# Editing a nanobody against RecX

The target was regulatory protein RecX from Spiribacter.

Target sequence: MADAPEESSPEAIRECCIRLLARREHSRLELQRKLEAREFPRAAIPAVLDALTEENLLSDQRFAEMFARTRCENGQGPMKIRADLQARGIDSAEIDRSLELVDDTWLDYCRAAWRRRFGVAPADRRDWSRQARFLAGRGFSAELVRRVLDETANEADNTDI

Starting nanobody, numbered sequentially along the chain: QVQLQQSGGGLVQAGGSLRLSCAASGRTSSIDAMGWFRQAPGKEREFVGGIRPRSGIITYADSVRGRFTISRDDAKATVYLQMNSLKPEDTAVYYCATDRYGFDDLRGGRSAIWGQGTQVTVSS

Folding the sequences together gives this model.
């Protein structure tokens, strides 16, 4: 059986990264931060991350695509997802691409988030503002929020039979 | 949606080998993890091993490391579990699973798609 790598060796850094990547995709910056938090030598990290990228084990592109898909399905809007990807070191071009590759329209995702949390048209102006604030807090633009809430108001006005 | 079809399994003597297959169909591009779980009578279902298709990273539970090997055929969207040096304690129903997020991280467990299960029995 091969010997375990030394605690601070490049091989030890690589093994830590492989363990993390086996659970989910990570951005390069996210892995760097986790390695620094584990007190691995900062000077040794870039070469390991470069090697993992060349081997296609580490990919900002895959991370961003997975992240956007996961978060929009969990009811988060594009403005929040963009901010979160920026914080994880993903560049603007990749963020744009990832937000365009989601399965449904952002209006559909906003409508789904509204239905999951509220499901009932706003009762008055104060309730409208409350519902709008929630959807905006999820990262949907004011335009999308207004369109969804206007849509629900029209459905309420068209009651019945 | 993704659908899983398992094949393989059966009865084998201790020390023997079996190969399980799991073929995915449907919207397979959304699969981020594929792997195997098993459940022995009276026990909780446990992870056996898995692969992350896009990166190719493979992991195994400690109890099977060195004896079981995961491989895949991308053209057929199929994952294989080669089980060697089988022991009676490997007796279980084996389930293939896929997930959009990984197996043990977050909400991925609730979004898992499971195969129908196949019995593996290892006689002493």
């Amino acid at each position: 059986m091969a010997d375990a790598p030394e605690e601070s060796s490049p091989e030890a850094i690589r093994e830590c990264c492989i363990r993390l990547l086996a659970r989910r995709e990570h951005s390069r910056l996210e892995l760097q931060r986790k390695l620094e938090a584990r007190e691995f030598p900062r000077a040794a990290i870039p070469a390991v991350l470069d090697a993992l990228t060349e081997e296609n084990l580490l990919s900002d592109q895959r991370f961003a695509e997975m992240f956007a898909r996961t978060r929009c399905e969990n009811g988060q809007g594009p403005m929040k997802i963009r901010a979160d990807l920026q914080a994880r070191g993903i560049d603007s071009a990749e963020i744009d691409r990832s937000l365009e590759l989601v399965d449904d329209t952002w209006l559909d995702y906003c409508r789904a988030a509204w239905r999951r949390r509220f499901g009932v048209a706003p009762a008055d102006r104060r309730d409208w503002s409350r519902q709008a604030r929630f959807l905006a807090g999820r990262g949907f633009s004011a335009e999308l929020v207004r369109r969804v809430l206007d849509e629900t108001a029209n459905e309420a006005d068209n009651t019945d039979i | 949606q993704v659908q899983l079809q398992q094949s393989g399994g059966g009865l084998v003597q201790a020390g023997g080998s079996l190969r399980l297959s799991c073929a995915a169909s449907g919207r397979t591009s959304s699969i981020d993890a594929m792997g195997w779980f098993r459940q022995a009578p009276g026990k909780e279902r446990e992870f056996v091993g898995g692969i992350r298709p896009r990166s190719g990273i493979i992991t195994y539970a400690d109890s099977v490391r060195g004896r079981f090997t995961i491989s895949r055929d991308d053209a057929k969207a199929t994952v294989y579990l080669q089980m060697n040096s089988l022991k009676p304690e490997d007796t279980a129903v084996y389930y293939c699973a896929t997930d959009r997020y990984g197996f043990d991280d977050l909400r991925g467990g609730r979004s898992a798609i499971w195969g129908q299960g196949t019995q593996v029995t290892v006689s002493s």

None of these nanobodies was made or assayed, so every structure and outcome is a computed prediction.

## Mutant 1: D105H

Asp105, in the binder's CDR3 loop, only grazed target Arg23. Replacing it with histidine brought a large predicted loss. The mutant could not be placed reliably on the target, and so faint an original contact did not explain the damage.

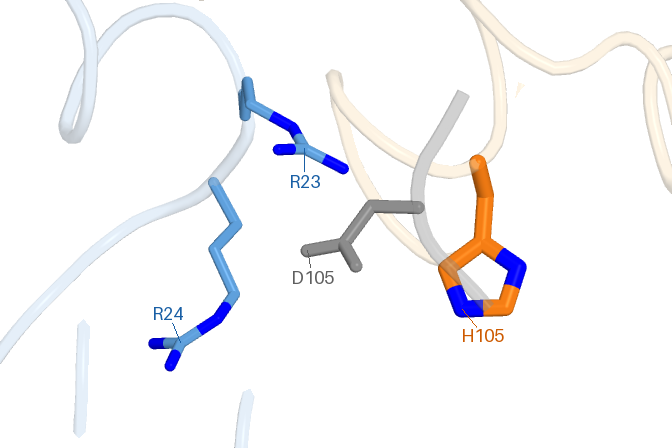
D105H overlaid on the earlier pose near target Arg23 and Arg24, with the old side chain gray, the new one orange and target residues blue. The close-ups each come from a single predicted structure, whose polar contacts are dashed; only those that persist from model to model count as bonds in the text.

## Mutant 2: D105E

Glutamate kept the binder's negative charge near target Arg23 and lengthened the side chain by one carbon. Predicted affinity was far lower than for the starting design, and no dependable pose emerged. Charge alone seemed insufficient, so aspartate's shorter shape may have supported the loop.

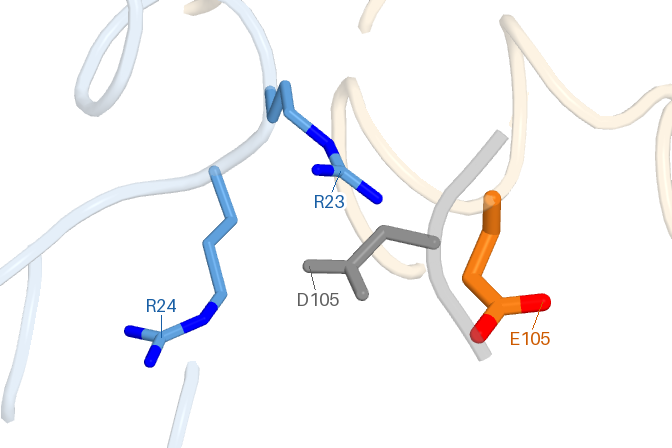
D105E overlaid on the earlier pose, with target Arg23 and Arg24.

## Mutant 3: S29P

Binder Ser29 in CDR1, which brushed target Arg69, became proline. The edit was predicted to be very harmful and left the binding geometry uncertain. Proline restricts the backbone and lacks an amide hydrogen, which might have distorted CDR1.

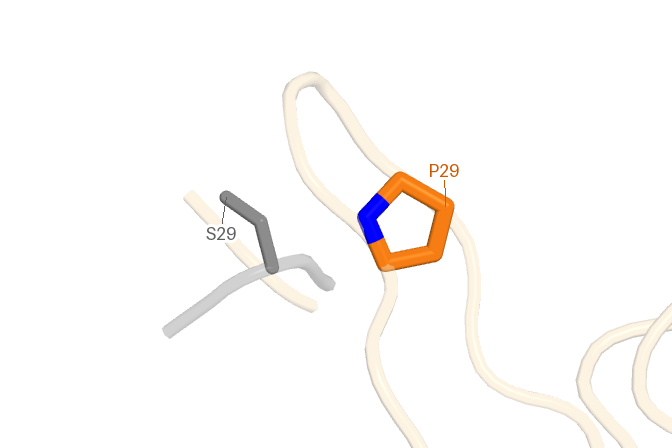
S29P overlaid on the earlier pose, with no target residue near enough to draw.

## Mutant 4: D105L and G108A

In CDR3, leucine replaced Asp105 beside target Arg23, and alanine replaced Gly108, which had no lasting target contact. The result was a large predicted loss, without a trustworthy pose. This fitted the earlier sensitivity of Asp105, although the alanine's share was unknown.

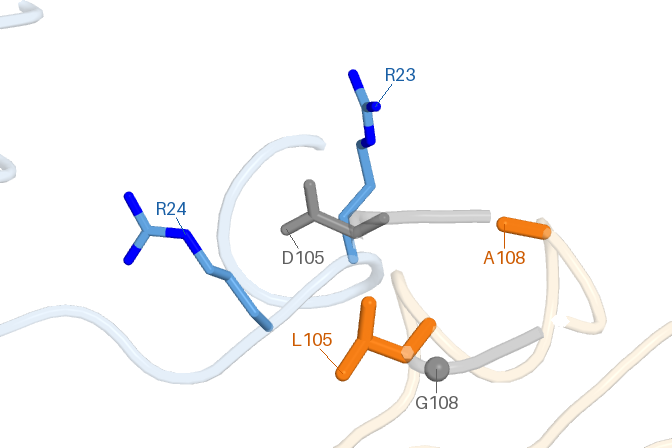
D105L and G108A overlaid on the earlier pose, with target Arg23 and Arg24.

## Mutant 5: S55L and D105Y

Binder Ser55 in CDR2 lightly touched target Asn56, Leu57 and Arg62. It became leucine, while binder Asp105, near target Arg23, became tyrosine. Predicted affinity was much lower, and new contacts could not be assigned. Losing Asp105 may have been enough, whatever the leucine did.

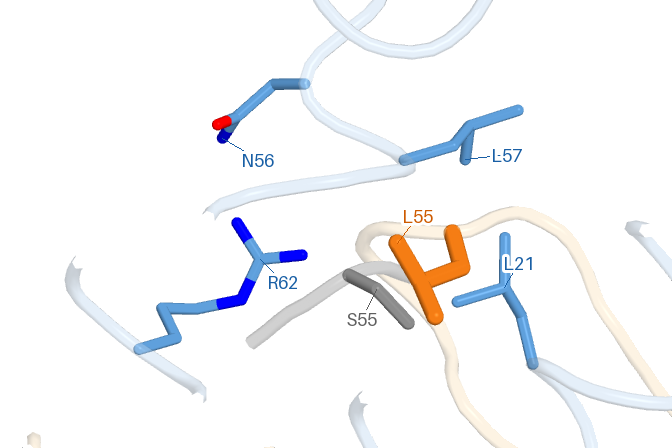
S55L with target Leu21, Asn56, Leu57 and Arg62.

## Mutant 6: D32S and D105S

Serines replaced binder Asp105 and CDR1's Asp32, the latter resting against target Met66 near the similarly charged Glu25. Together they were predicted to be very harmful, and no clear binding arrangement appeared. Any relief of repulsion was perhaps outweighed by the loss of Asp105.

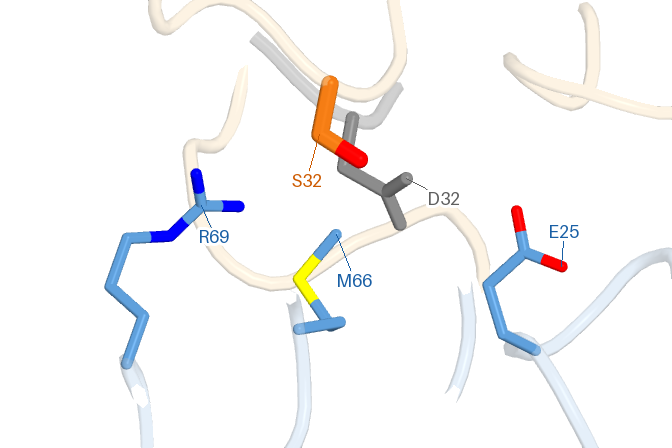
D32S overlaid on the earlier pose, with target Glu25, Met66 and Arg69.

## Mutant 7: R54Q and I57L

In CDR2, Arg54 formed a salt bridge with target Glu65 and lay against target Arg62 despite their shared charge. Binder Ile57 nestled against target Leu21, Ala22 and Leu57. Changing them to glutamine and leucine, respectively, gave a predicted loss, so the starting nanobody remained the best design so far. With the pose uncertain, either the missing charge or the altered branching could have been responsible.

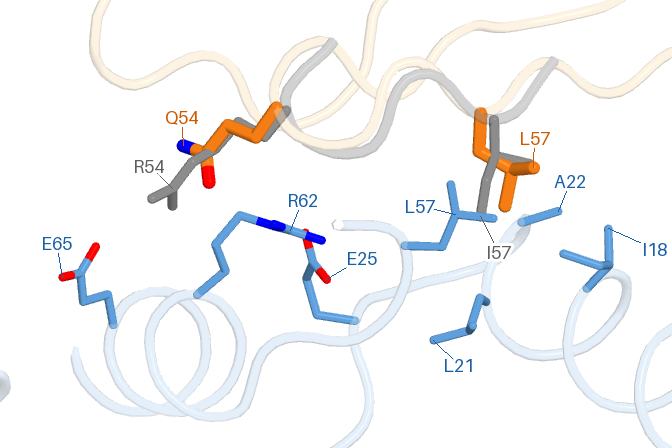
R54Q and I57L with target Ile18, Leu21, Ala22, Glu25, Leu57, Arg62 and Glu65.

## Mutant 8: S30N and Y101V

Asparagine replaced CDR1's Ser30, which skimmed target Arg69. Valine replaced CDR3's Tyr101, which leaned on target Thr70 and hydrogen-bonded to Glu73. The pair produced a predicted gain, and both edits were carried forward.

Asn30 made only glancing contact with target Arg69 and Asp103, while Val101 settled against target Arg24 and Met66. A compact hydrophobic group may have suited methionine and arginine's carbon chain, though neither edit was tried alone.

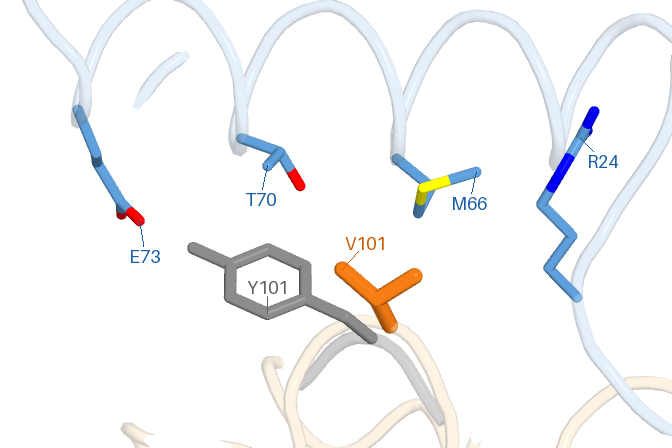
Y101V with target Arg24, Met66, Thr70 and Glu73.

## Mutant 9: N30R

The binder's new Asn30, just within reach of target Arg69 and Asp103, became arginine. Predicted affinity was higher, making this the best design so far. Arg30 pressed against target Asp103 and formed a salt bridge with it, and binder Asp104 gained another with target Arg23. Arginine's length and positive charge probably turned a marginal contact into a useful one.

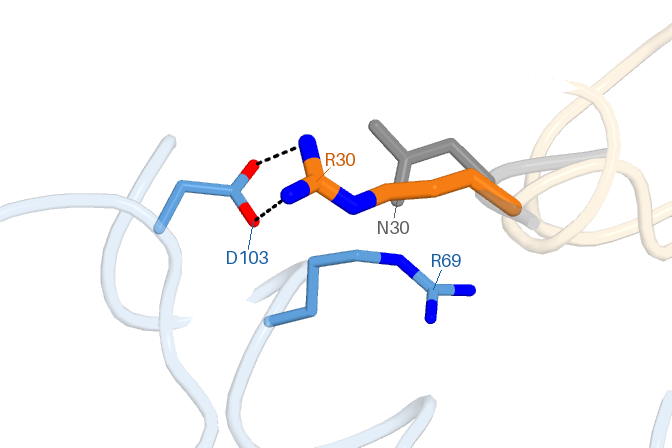
N30R with target Arg69 and Asp103.

## Mutant 10: R54G and F103V

Glycine replaced binder Arg54, the partner of target Glu65 and Arg62, and valine replaced CDR3's Phe103, which grazed target Arg23. A large predicted loss followed, with no reliable pose. Removing the salt bridge plausibly contributed, but the smaller residue in CDR3 might also have mattered.

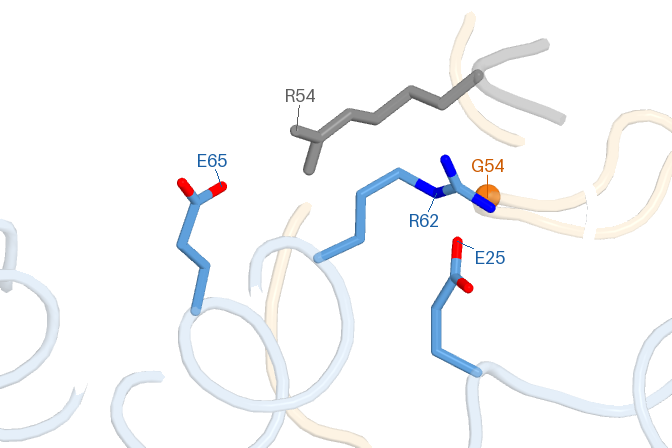
R54G overlaid on the earlier pose, with target Glu25, Arg62 and Glu65.

## Mutant 11: R52M and P53L

CDR2's Arg52 rested on target Ala22 and Arg24 and hydrogen-bonded to the backbone of Arg23, while binder Pro53 made no consistent contact. Methionine and leucine in their places were predicted to be very helpful, and both were kept.

Met52 retained the packing against target Ala22 and Arg24, and Leu53 found no steady partner. Binder Ile57 now reached target Ile18, and binder Phe103 formed a backbone-to-backbone hydrogen bond with target Arg23, which lost its salt bridge to binder Asp104. Binder Arg100 no longer held its charge close to target Arg69. A neutral side chain probably suited this arginine-rich surface, but removing proline could also have reshaped CDR2.

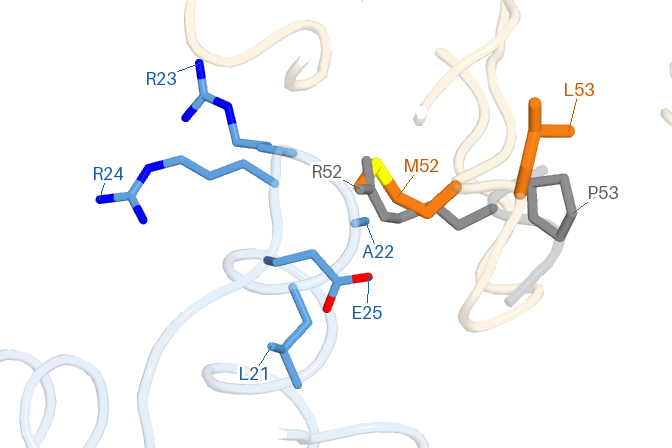
R52M and P53L with target Leu21, Ala22, Arg23, Arg24 and Glu25.

## Mutant 12: T59H and F103E

CDR2's Thr59, which sat against target Ala22, became histidine, and binder Phe103, backbone-bonded to target Arg23, became glutamate. The pair was predicted to be roughly harmless but offered no advantage and was not kept. The nanobody adopted a different pose, with His59 against target Ile18 and Glu103 brushing target Asn74. The tie therefore said little about either edit in the previous pose.

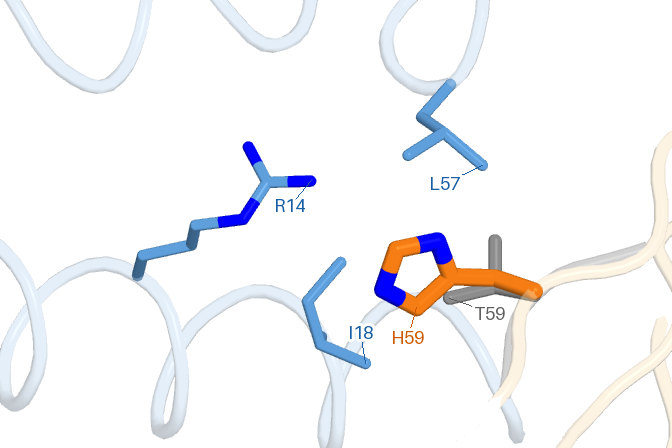
T59H with target Arg14, Ile18 and Leu57, the old binder overlaid on the new pose.

## Mutant 13: R54G

Binder Arg54, still engaging target Arg62 and Glu65, became glycine, this time alone. Predicted affinity was lower than for the best design so far. Gly54 merely skimmed target Glu25, Asn56 and Arg62. Binder Ser55 gained packing against target Leu57, and binder Asp32 no longer crowded target Glu25, but these changes apparently could not repay the lost salt bridge and packing.

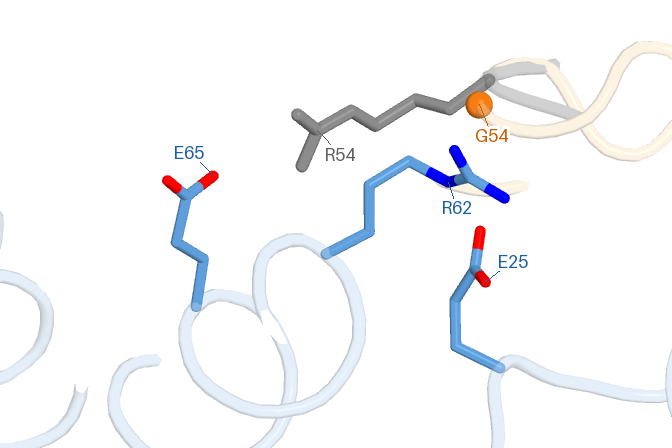
R54G with target Glu25, Arg62 and Glu65.

## Mutant 14: M52G and R100F

Glycine replaced binder Met52, which lay on target Ala22 and Arg24. Phenylalanine replaced CDR3's Arg100, which had a backbone hydrogen bond to target Arg69 and a salt bridge with Glu73. The predicted loss was large.

The pose shifted, leaving Gly52 scarcely touching target Ala22 and Phe100 against target Arg23. Binder Val101 left target Met66 and Thr70, while binder Asp32, Phe47 and Thr59 met target Met66, Arg23 and Arg19, respectively. Lost packing and charge pairing probably both hurt, though their shares could not be separated.

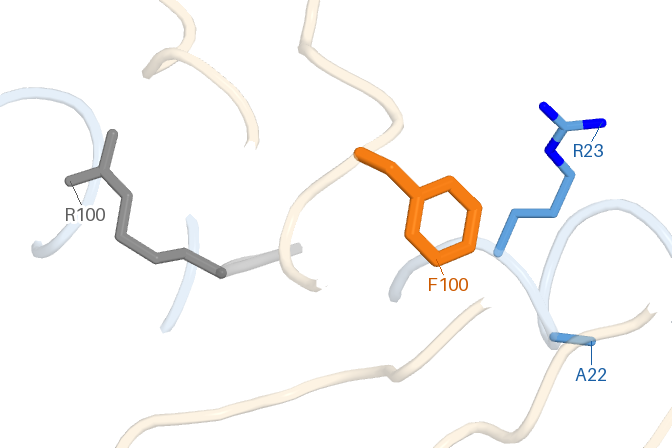
R100F with target Ala22 and Arg23, the old binder overlaid on the new pose.

## Mutant 15: R27Y and D104Y

Tyrosines replaced CDR1's Arg27, by now only brushing target Asp103, and CDR3's Asp104, by now salt-bridged to target Arg24. They were predicted to be harmful and were not kept. Tyr27 had no stable contact, and Tyr104 only grazed target Arg23. Losing an acid beside the target's arginines was a plausible cause, even though binder Asp32 no longer sat close to target Glu25.

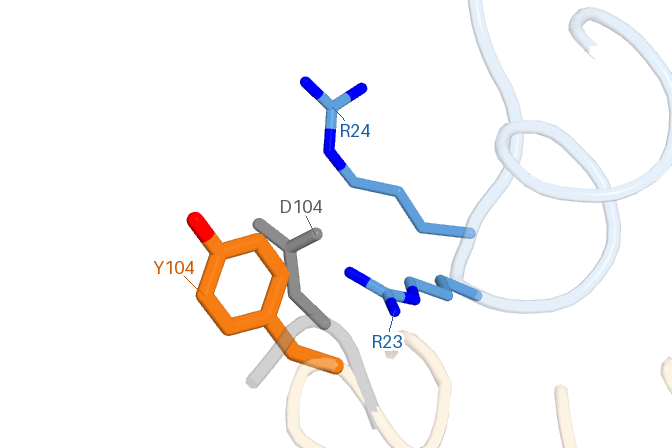
D104Y with target Arg23 and Arg24.

## The final design and what the predictions favor

Mutant 11 was the best overall, carrying S30R, R52M, P53L and Y101V. It showed a large predicted gain over the start, with a confidently modelled interface.

Final sequence: QVQLQQSGGGLVQAGGSLRLSCAASGRTSRIDAMGWFRQAPGKEREFVGGIMLRSGIITYADSVRGRFTISRDDAKATVYLQMNSLKPEDTAVYYCATDRVGFDDLRGGRSAIWGQGTQVTVSS

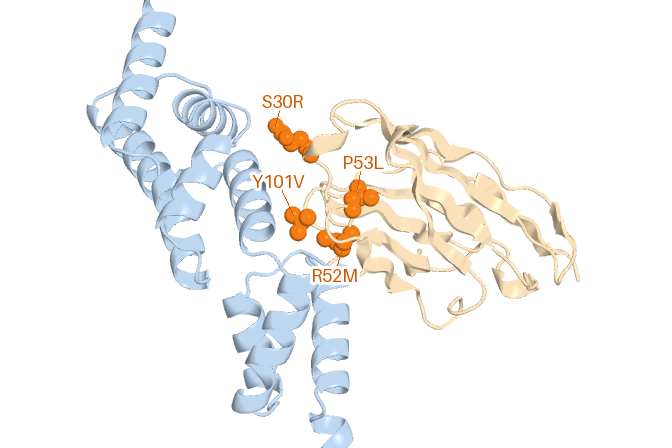
The final complex, with the target pale blue, the binder pale orange and side chains that differ from the start as orange spheres.

The predictions favor a binder with arginines at 30, 54 and 100 facing target Asp103, Glu65 and Glu73, and aspartate at 104 facing target Arg24. They also favor hydrophobic packing: binder Met52 on target Ala22 and Arg24, binder Ile57 on target Ile18, Leu21, Ala22 and Leu57, and binder Val101 on target Arg24, Met66 and Thr70. Of these positions, only 30 and 54 were edited alone, and Met52 is best kept with its companion Leu53.

The predictions argue against stripping the binder's salt-bridging side chains, putting proline at 29, or replacing Asp105, which appeared to matter far more than its faint contact suggested.